Scientist: The target is a helix-hairpin-helix domain-containing protein from Ferrimonas lipolytica: MSADKGTTTAAVKAPVSATSKAQSSKNRVNINSASATQLANGLTGIGAKKAQAIVEFRSTHGKFKNINELSKVKGIGAELIAKNIERIAL

The starting nanobody, numbered sequentially along its chain, is: QVQLQESGGGLVQAGGSLRLSCAASGSSPNFDFDGWYRQAPGKQRELVAHSIPDLYRTYADSVKGRFTISRDNAKNTVYLQMNSLKPEDTAVYYCNALTVLGENRTTSYWGQGTQVTVSS

Predicted complex (target, then binder):
Amino acid sequence: MSADKGTTTAAVKAPVSATSKAQSSKNRVNINSASATQLANGLTGIGAKKAQAIVEFRSTHGKFKNINELSKVKGIGAELIAKNIERIAL
Amino acid sequence: QVQLQESGGGLVQAGGSLRLSCAASGSSPNFDFDGWYRQAPGKQRELVAHSIPDLYRTYADSVKGRFTISRDNAKNTVYLQMNSLKPEDTAVYYCNALTVLGENRTTSYWGQGTQVTVSS
Repeated sequence: MSADKGTTTAAVKAPVSATSKAQSSKNRVNINSASATQLANGLTGIGAKKAQAIVEFRSTHGKFKNINELSKVKGIGAELIAKNIERIAL
Repeated sequence: QVQLQESGGGLVQAGGSLRLSCAASGSSPNFDFDGWYRQAPGKQRELVAHSIPDLYRTYADSVKGRFTISRDNAKNTVYLQMNSLKPEDTAVYYCNALTVLGENRTTSYWGQGTQVTVSS
């Protein structure tokens, strides 16, 4: 005995295309040009000390070529970068 | 001009496996971030997995140990290997990629989705 036959026609709307091909716009901080203050204000979990470390790193090693190089900065690991990925520009 | 296209979805029995692919077409940059999301009927879209290639991966608790995200840069394609599938994994799966290149804005791209249906 099946009682489920009548429930499928009216019940389900699949909201499958809510964000297809959507552009997003986020405030971003350029890690190659921003001041330490701008980095600290614009990035989550990056305070004055870590922001200064970013500036010092790029001064001594040259501008960042890719996002992975940011993980070479003392105190900045992969999880912190992932948290901020939409806020970072090069 | 850049478009992401998912493939590899379909109908599969519980306990089975599928591999989803998400290929970029057009003049696409190297992406810095890849993600897979899913949306079941009547539910909000949820994160399945995301990664920064060669640096970071994370997974939703409900898929840890069963799903693996990976990328083949030569093909500019990201994959989701789905093992030990359950009926609760039934959803439309979307890929997402972005680049941090560009002075003014994050450029983020989404595919149109591929249906995965897991029957018991």

Colleague: All structures and binding effects here are inferred by computation, not observed.

Scientist: What does D to N at binder position 32 do?

Colleague: It is predicted to be harmful. D32, in CDR1, rests against the target's I67, whereas the variant has no reliable binding pose. Asparagine is similar in size, so the lost charge may matter, though that contact doesn't explain why.

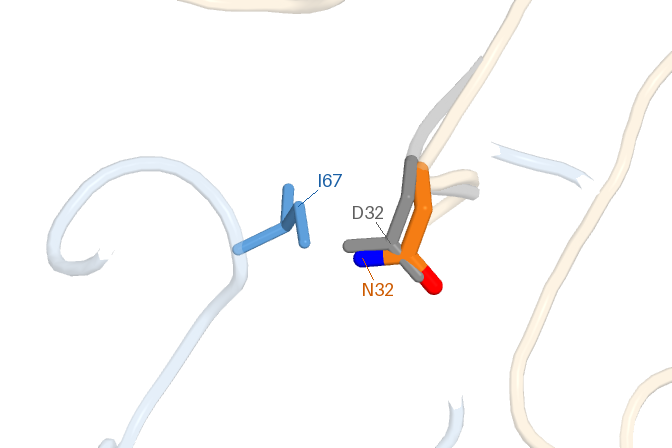
D to N at position 32 near the target's I67, with the old side chain gray, the new one orange and target residues blue. Here and below, any dashes link polar atoms that lie close in one sampled model; the text follows the consensus of the predictions, so the two can differ.

Scientist: And T to K at position 58?

Colleague: Predicted affinity is higher, making this the incumbent. Neither residue at this CDR2 position touches the target consistently, but the pose shifts and the binder's L98 now packs against the target's E86. The benefit may be indirect.

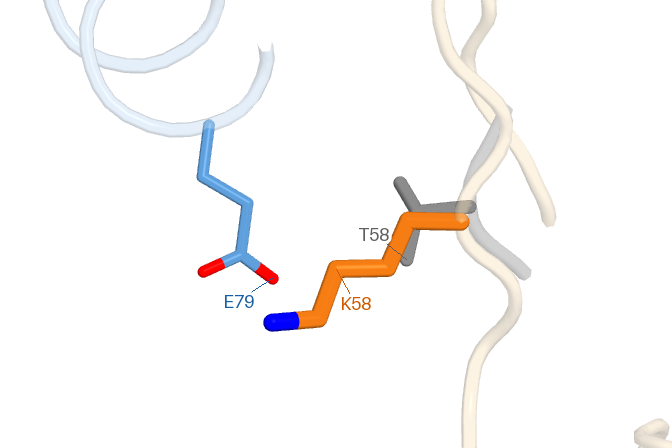
T to K at position 58, with the target's E79.

Scientist: What about F to W at position 33?

Colleague: That variant is inferior by the score. Both CDR1 rings lie against the target's I85, so the contact survives. Perhaps the bulkier indole fits this hydrophobic spot less comfortably.

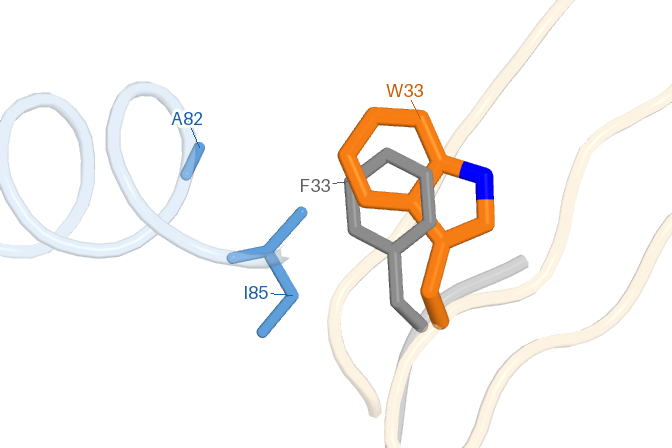
F to W at position 33, with the target's A82 and I85.

Scientist: Suppose D to N at position 32 comes with Y to H at position 109.

Colleague: The pair is predicted to be very damaging. In the incumbent, D32 only grazes the target's I67, while Y109 in CDR3 packs against the target's A22. The variant has no dependable pose. N32 was already unfavorable alone, so histidine's share is uncertain.

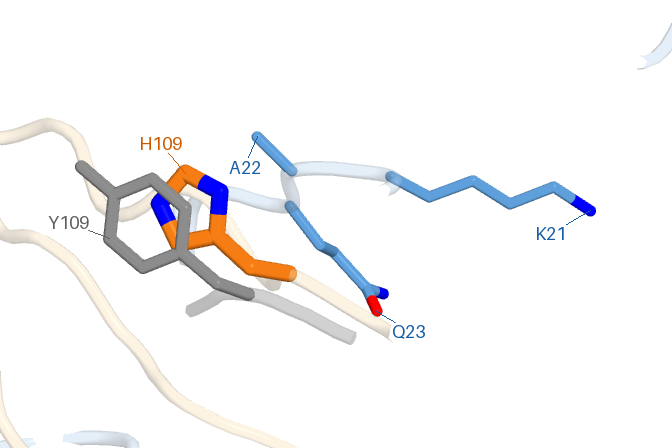
Y to H at position 109, with the target's K21, A22 and Q23.

Scientist: How about L to F at position 98 with Y to W at position 109?

Colleague: Predicted affinity is far lower. These CDR3 residues lean on the target's E86 and A22 respectively, and enlarging both leaves no credible pose. Crowding is plausible, but I can't assign it to either mutation.

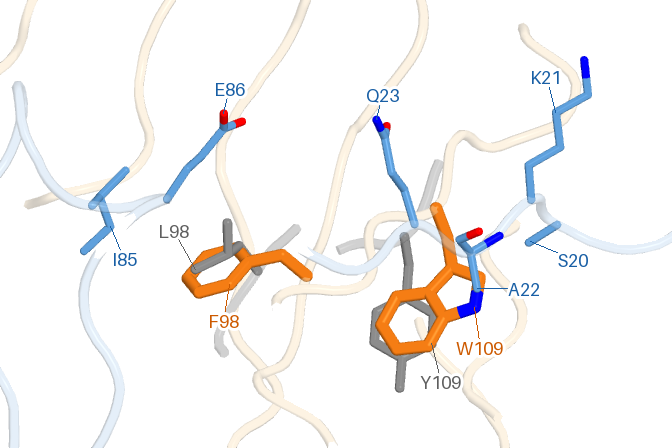
L to F at position 98 and Y to W at position 109, with target residues including A22 and E86.

Scientist: And L to S at position 98 alone?

Colleague: It is predicted to be strongly deleterious. Leucine's packing against the target's E86 gives way to an uncertain pose. Small, polar serine probably offers too little nonpolar surface for this part of the helix.

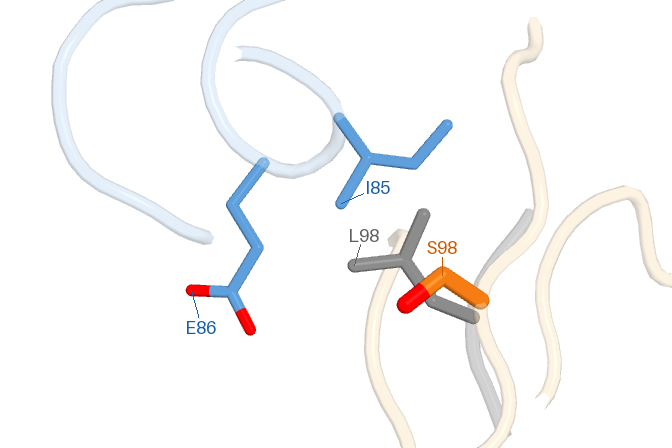
L to S at position 98, with the target's I85 and E86.

Scientist: What happens with L to V at position 98 and R to I at position 105?

Colleague: Together they are predicted to be advantageous, and both enter the incumbent. V98 keeps the contact with the target's E86 and adds I85, suggesting that a compact hydrophobe suits the site. Also in CDR3, R105 brushed the target's S24, S25 and K26, while I105 brushes R28. Removing a positive charge near these basic residues could help, but neither mutation can be credited separately.

Elsewhere, the binder's K58 gains a salt bridge to the target's E79, V100 packs against the target's I67, and S108 hydrogen-bonds to the target's E86.

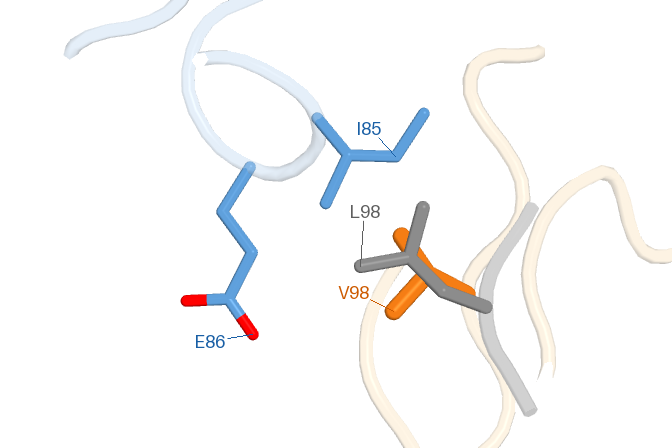
L to V at position 98, with the target's I85 and E86.

Scientist: What does F to H at position 33 do?

Colleague: It is far inferior by the score. The incumbent's F33 covers the target's A82 and I85, but with histidine no convincing pose emerges. A smaller, polar ring is presumably a poor partner for those aliphatic side chains.

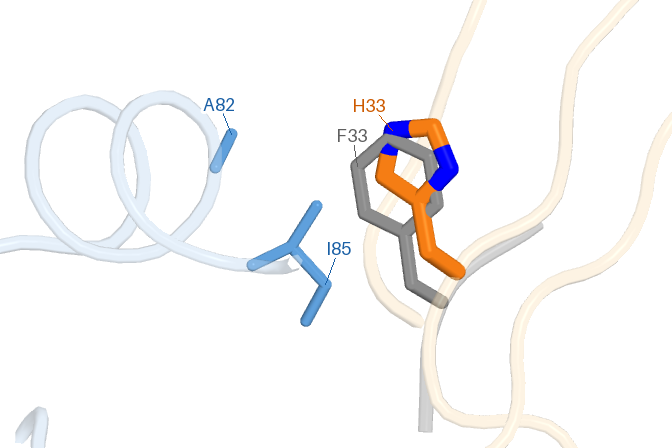
F to H at position 33, with the target's A82 and I85.

Scientist: And D to S at position 32 with L to Y at position 55?

Colleague: These are predicted to be very harmful, leaving the pose unresolved. D32 had rested on the target's I67, and L55, in CDR2, on the target's N68, S71 and A78. Tyrosine might be too large there, or the lost aspartate might be responsible.

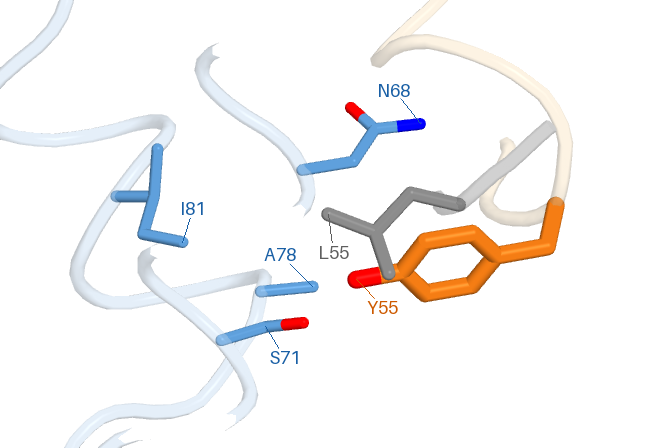
L to Y at position 55, overlaid on the incumbent's pose, with the target's N68, S71, A78 and I81.

Scientist: How does T to Y at position 107 fare?

Colleague: Predicted affinity drops sharply. T107, in CDR3, pairs backbone to backbone with the target's strand residue Q23 and packs against R28. Tyrosine lies against the target's S20 instead, and the pose shifts.

The binder's V100 gains contact with the target's A89, and N104 gains hydrogen bonds with the target's R28 and L90. But the binder's P53, L55 and V98 lose their links to the target's N68, S71 and E86 respectively. The large ring seems to trade away more valuable contacts than it brings.

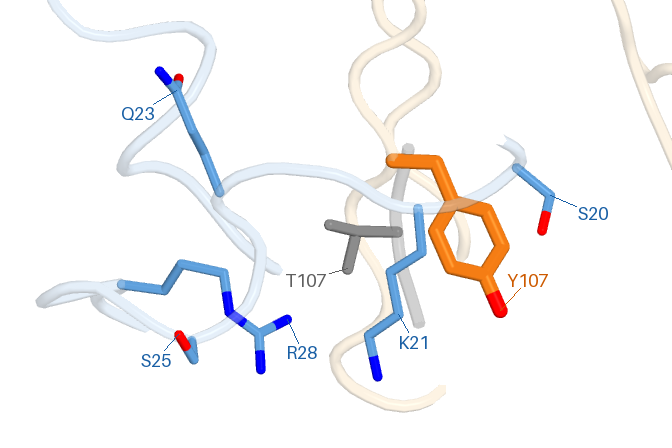
T to Y at position 107, with target residues including S20, Q23 and R28.

Scientist: What about F to V at position 33 with I to Q at position 105?

Colleague: The combination is predicted to be severely damaging, with no trustworthy pose. F33 sat on the target's A82 and I85, whereas I105 hardly reached the target's R28. That makes the missing ring my suspect, though the mutations aren't separated.

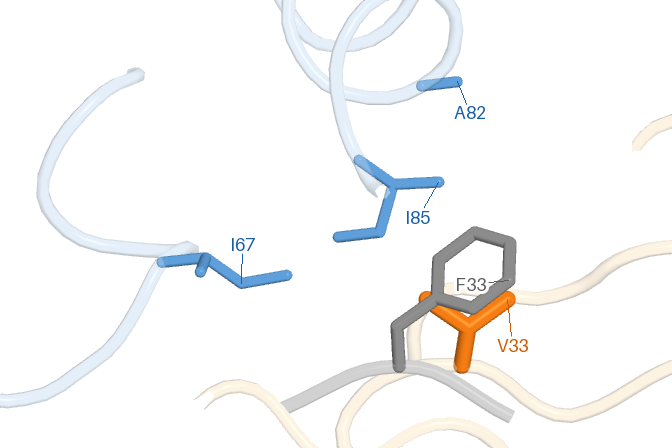
F to V at position 33, with the target's I67, A82 and I85.

Scientist: And F to L at position 33 alone?

Colleague: That is predicted to be highly deleterious. Leucine is hydrophobic, yet no firm pose replaces phenylalanine's packing on the target's A82 and I85. Given tryptophan and histidine too, the site appears to need the phenyl ring's size and shape as well as its nonpolar character.

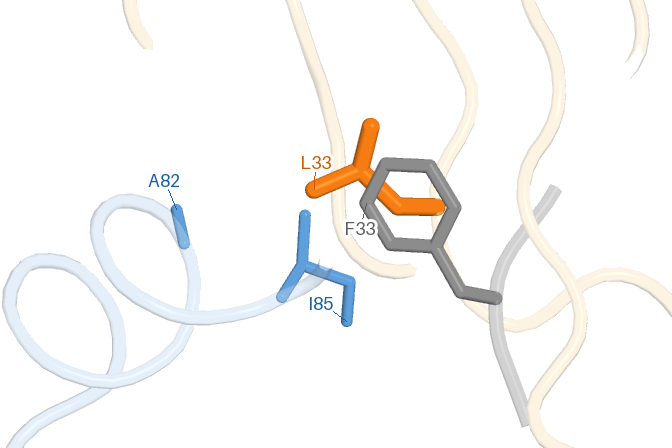
F to L at position 33, with the target's A82 and I85.

Scientist: Take L to I at position 55 with S to R at position 108.

Colleague: By the score, that is greatly inferior. L55 nestled against the target's N68, S71 and A78, and S108 in CDR3 hydrogen-bonded to the target's E86. The variant has no reliable pose. Arginine could complement glutamate but may be too long here, and isoleucine's branching may also fit poorly.

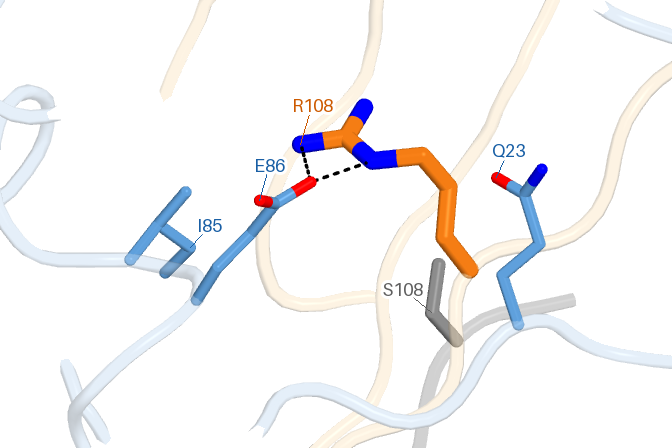
S to R at position 108, with the target's Q23, I85 and E86.

Scientist: What does I to V at position 52 do?

Colleague: Predicted affinity is much lower. I52, in CDR2, packs against the target's helical I81 and A82, and with valine the pose becomes doubtful. Losing a single carbon may leave that patch underfilled.

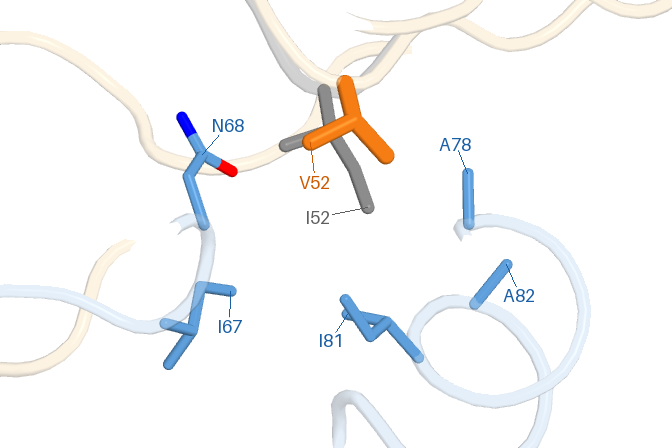
I to V at position 52, with target residues including I81 and A82.

Scientist: And N to A at position 104?

Colleague: It is predicted to be beneficial and joins the incumbent. N104, in CDR3, only skimmed the target's R28. Now the binder's A104 and L101 both make hydrogen bonds to R28 involving backbone atoms. Alanine's side chain cannot hydrogen-bond, so it probably helps by letting the loop settle around the arginine.

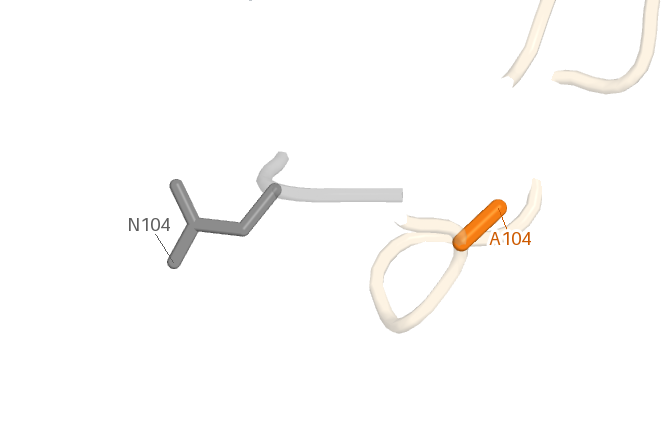
N to A at position 104, with no target residue close enough to be drawn.

Scientist: What about I to L at position 52?

Colleague: This mutation is predicted to be very harmful. Isoleucine's packing on the target's I81 and A82 disappears, and leucine finds no consistent contact. The pose shifts, and the binder's V100 and A104 lose their hydrogen bonds to the target's R28. Taken with valine, this suggests that both length and branching matter.

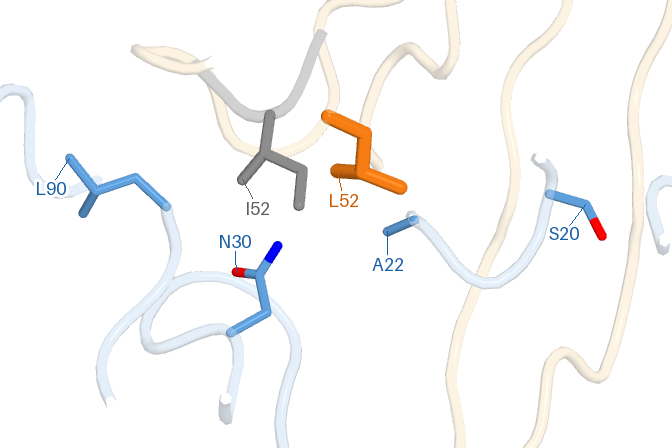
I to L at position 52, overlaid on the variant's pose, with the target's S20, A22, N30 and L90.

Scientist: Which design is best overall?

Colleague: The incumbent carrying K58, V98, A104 and I105. It is far superior to the start by the score, with a confidently modelled interface: QVQLQESGGGLVQAGGSLRLSCAASGSSPNFDFDGWYRQAPGKQRELVAHSIPDLYRKYADSVKGRFTISRDNAKNTVYLQMNSLKPEDTAVYYCNAVTVLGEAITTSYWGQGTQVTVSS

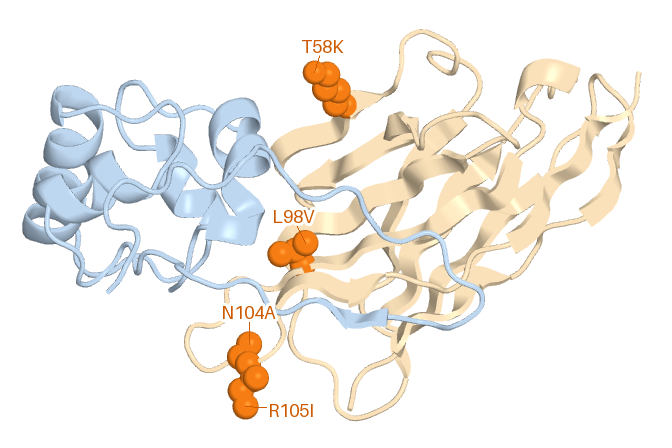
The final complex, target pale blue and binder pale orange, with side chains that differ from the start as orange spheres.

Scientist: So what does this target want from a binder?

Colleague: The predictions favor closely fitted hydrophobes on its helices: phenylalanine at binder position 33 against A82 and I85, isoleucine at 52 against I81 and A82, and a compact aliphatic residue at 98 against I85 and E86. The binder's L55 and Y56 extend that coverage, while its V100 bridges the target's I67, I85, I88 and L90.

Around that core, they favor keeping the binder's D32, a lysine at 58 facing the target's E79, and a serine at 108 bonding to the target's E86 and Q23 backbone. CDR3 should gather around the target's R28 through backbone hydrogen bonds, with alanine at 104 and threonine at 107.

They argue against a bulky ring at 107, a small polar residue at 98, and even conservative substitutions at 32, 33 and 52.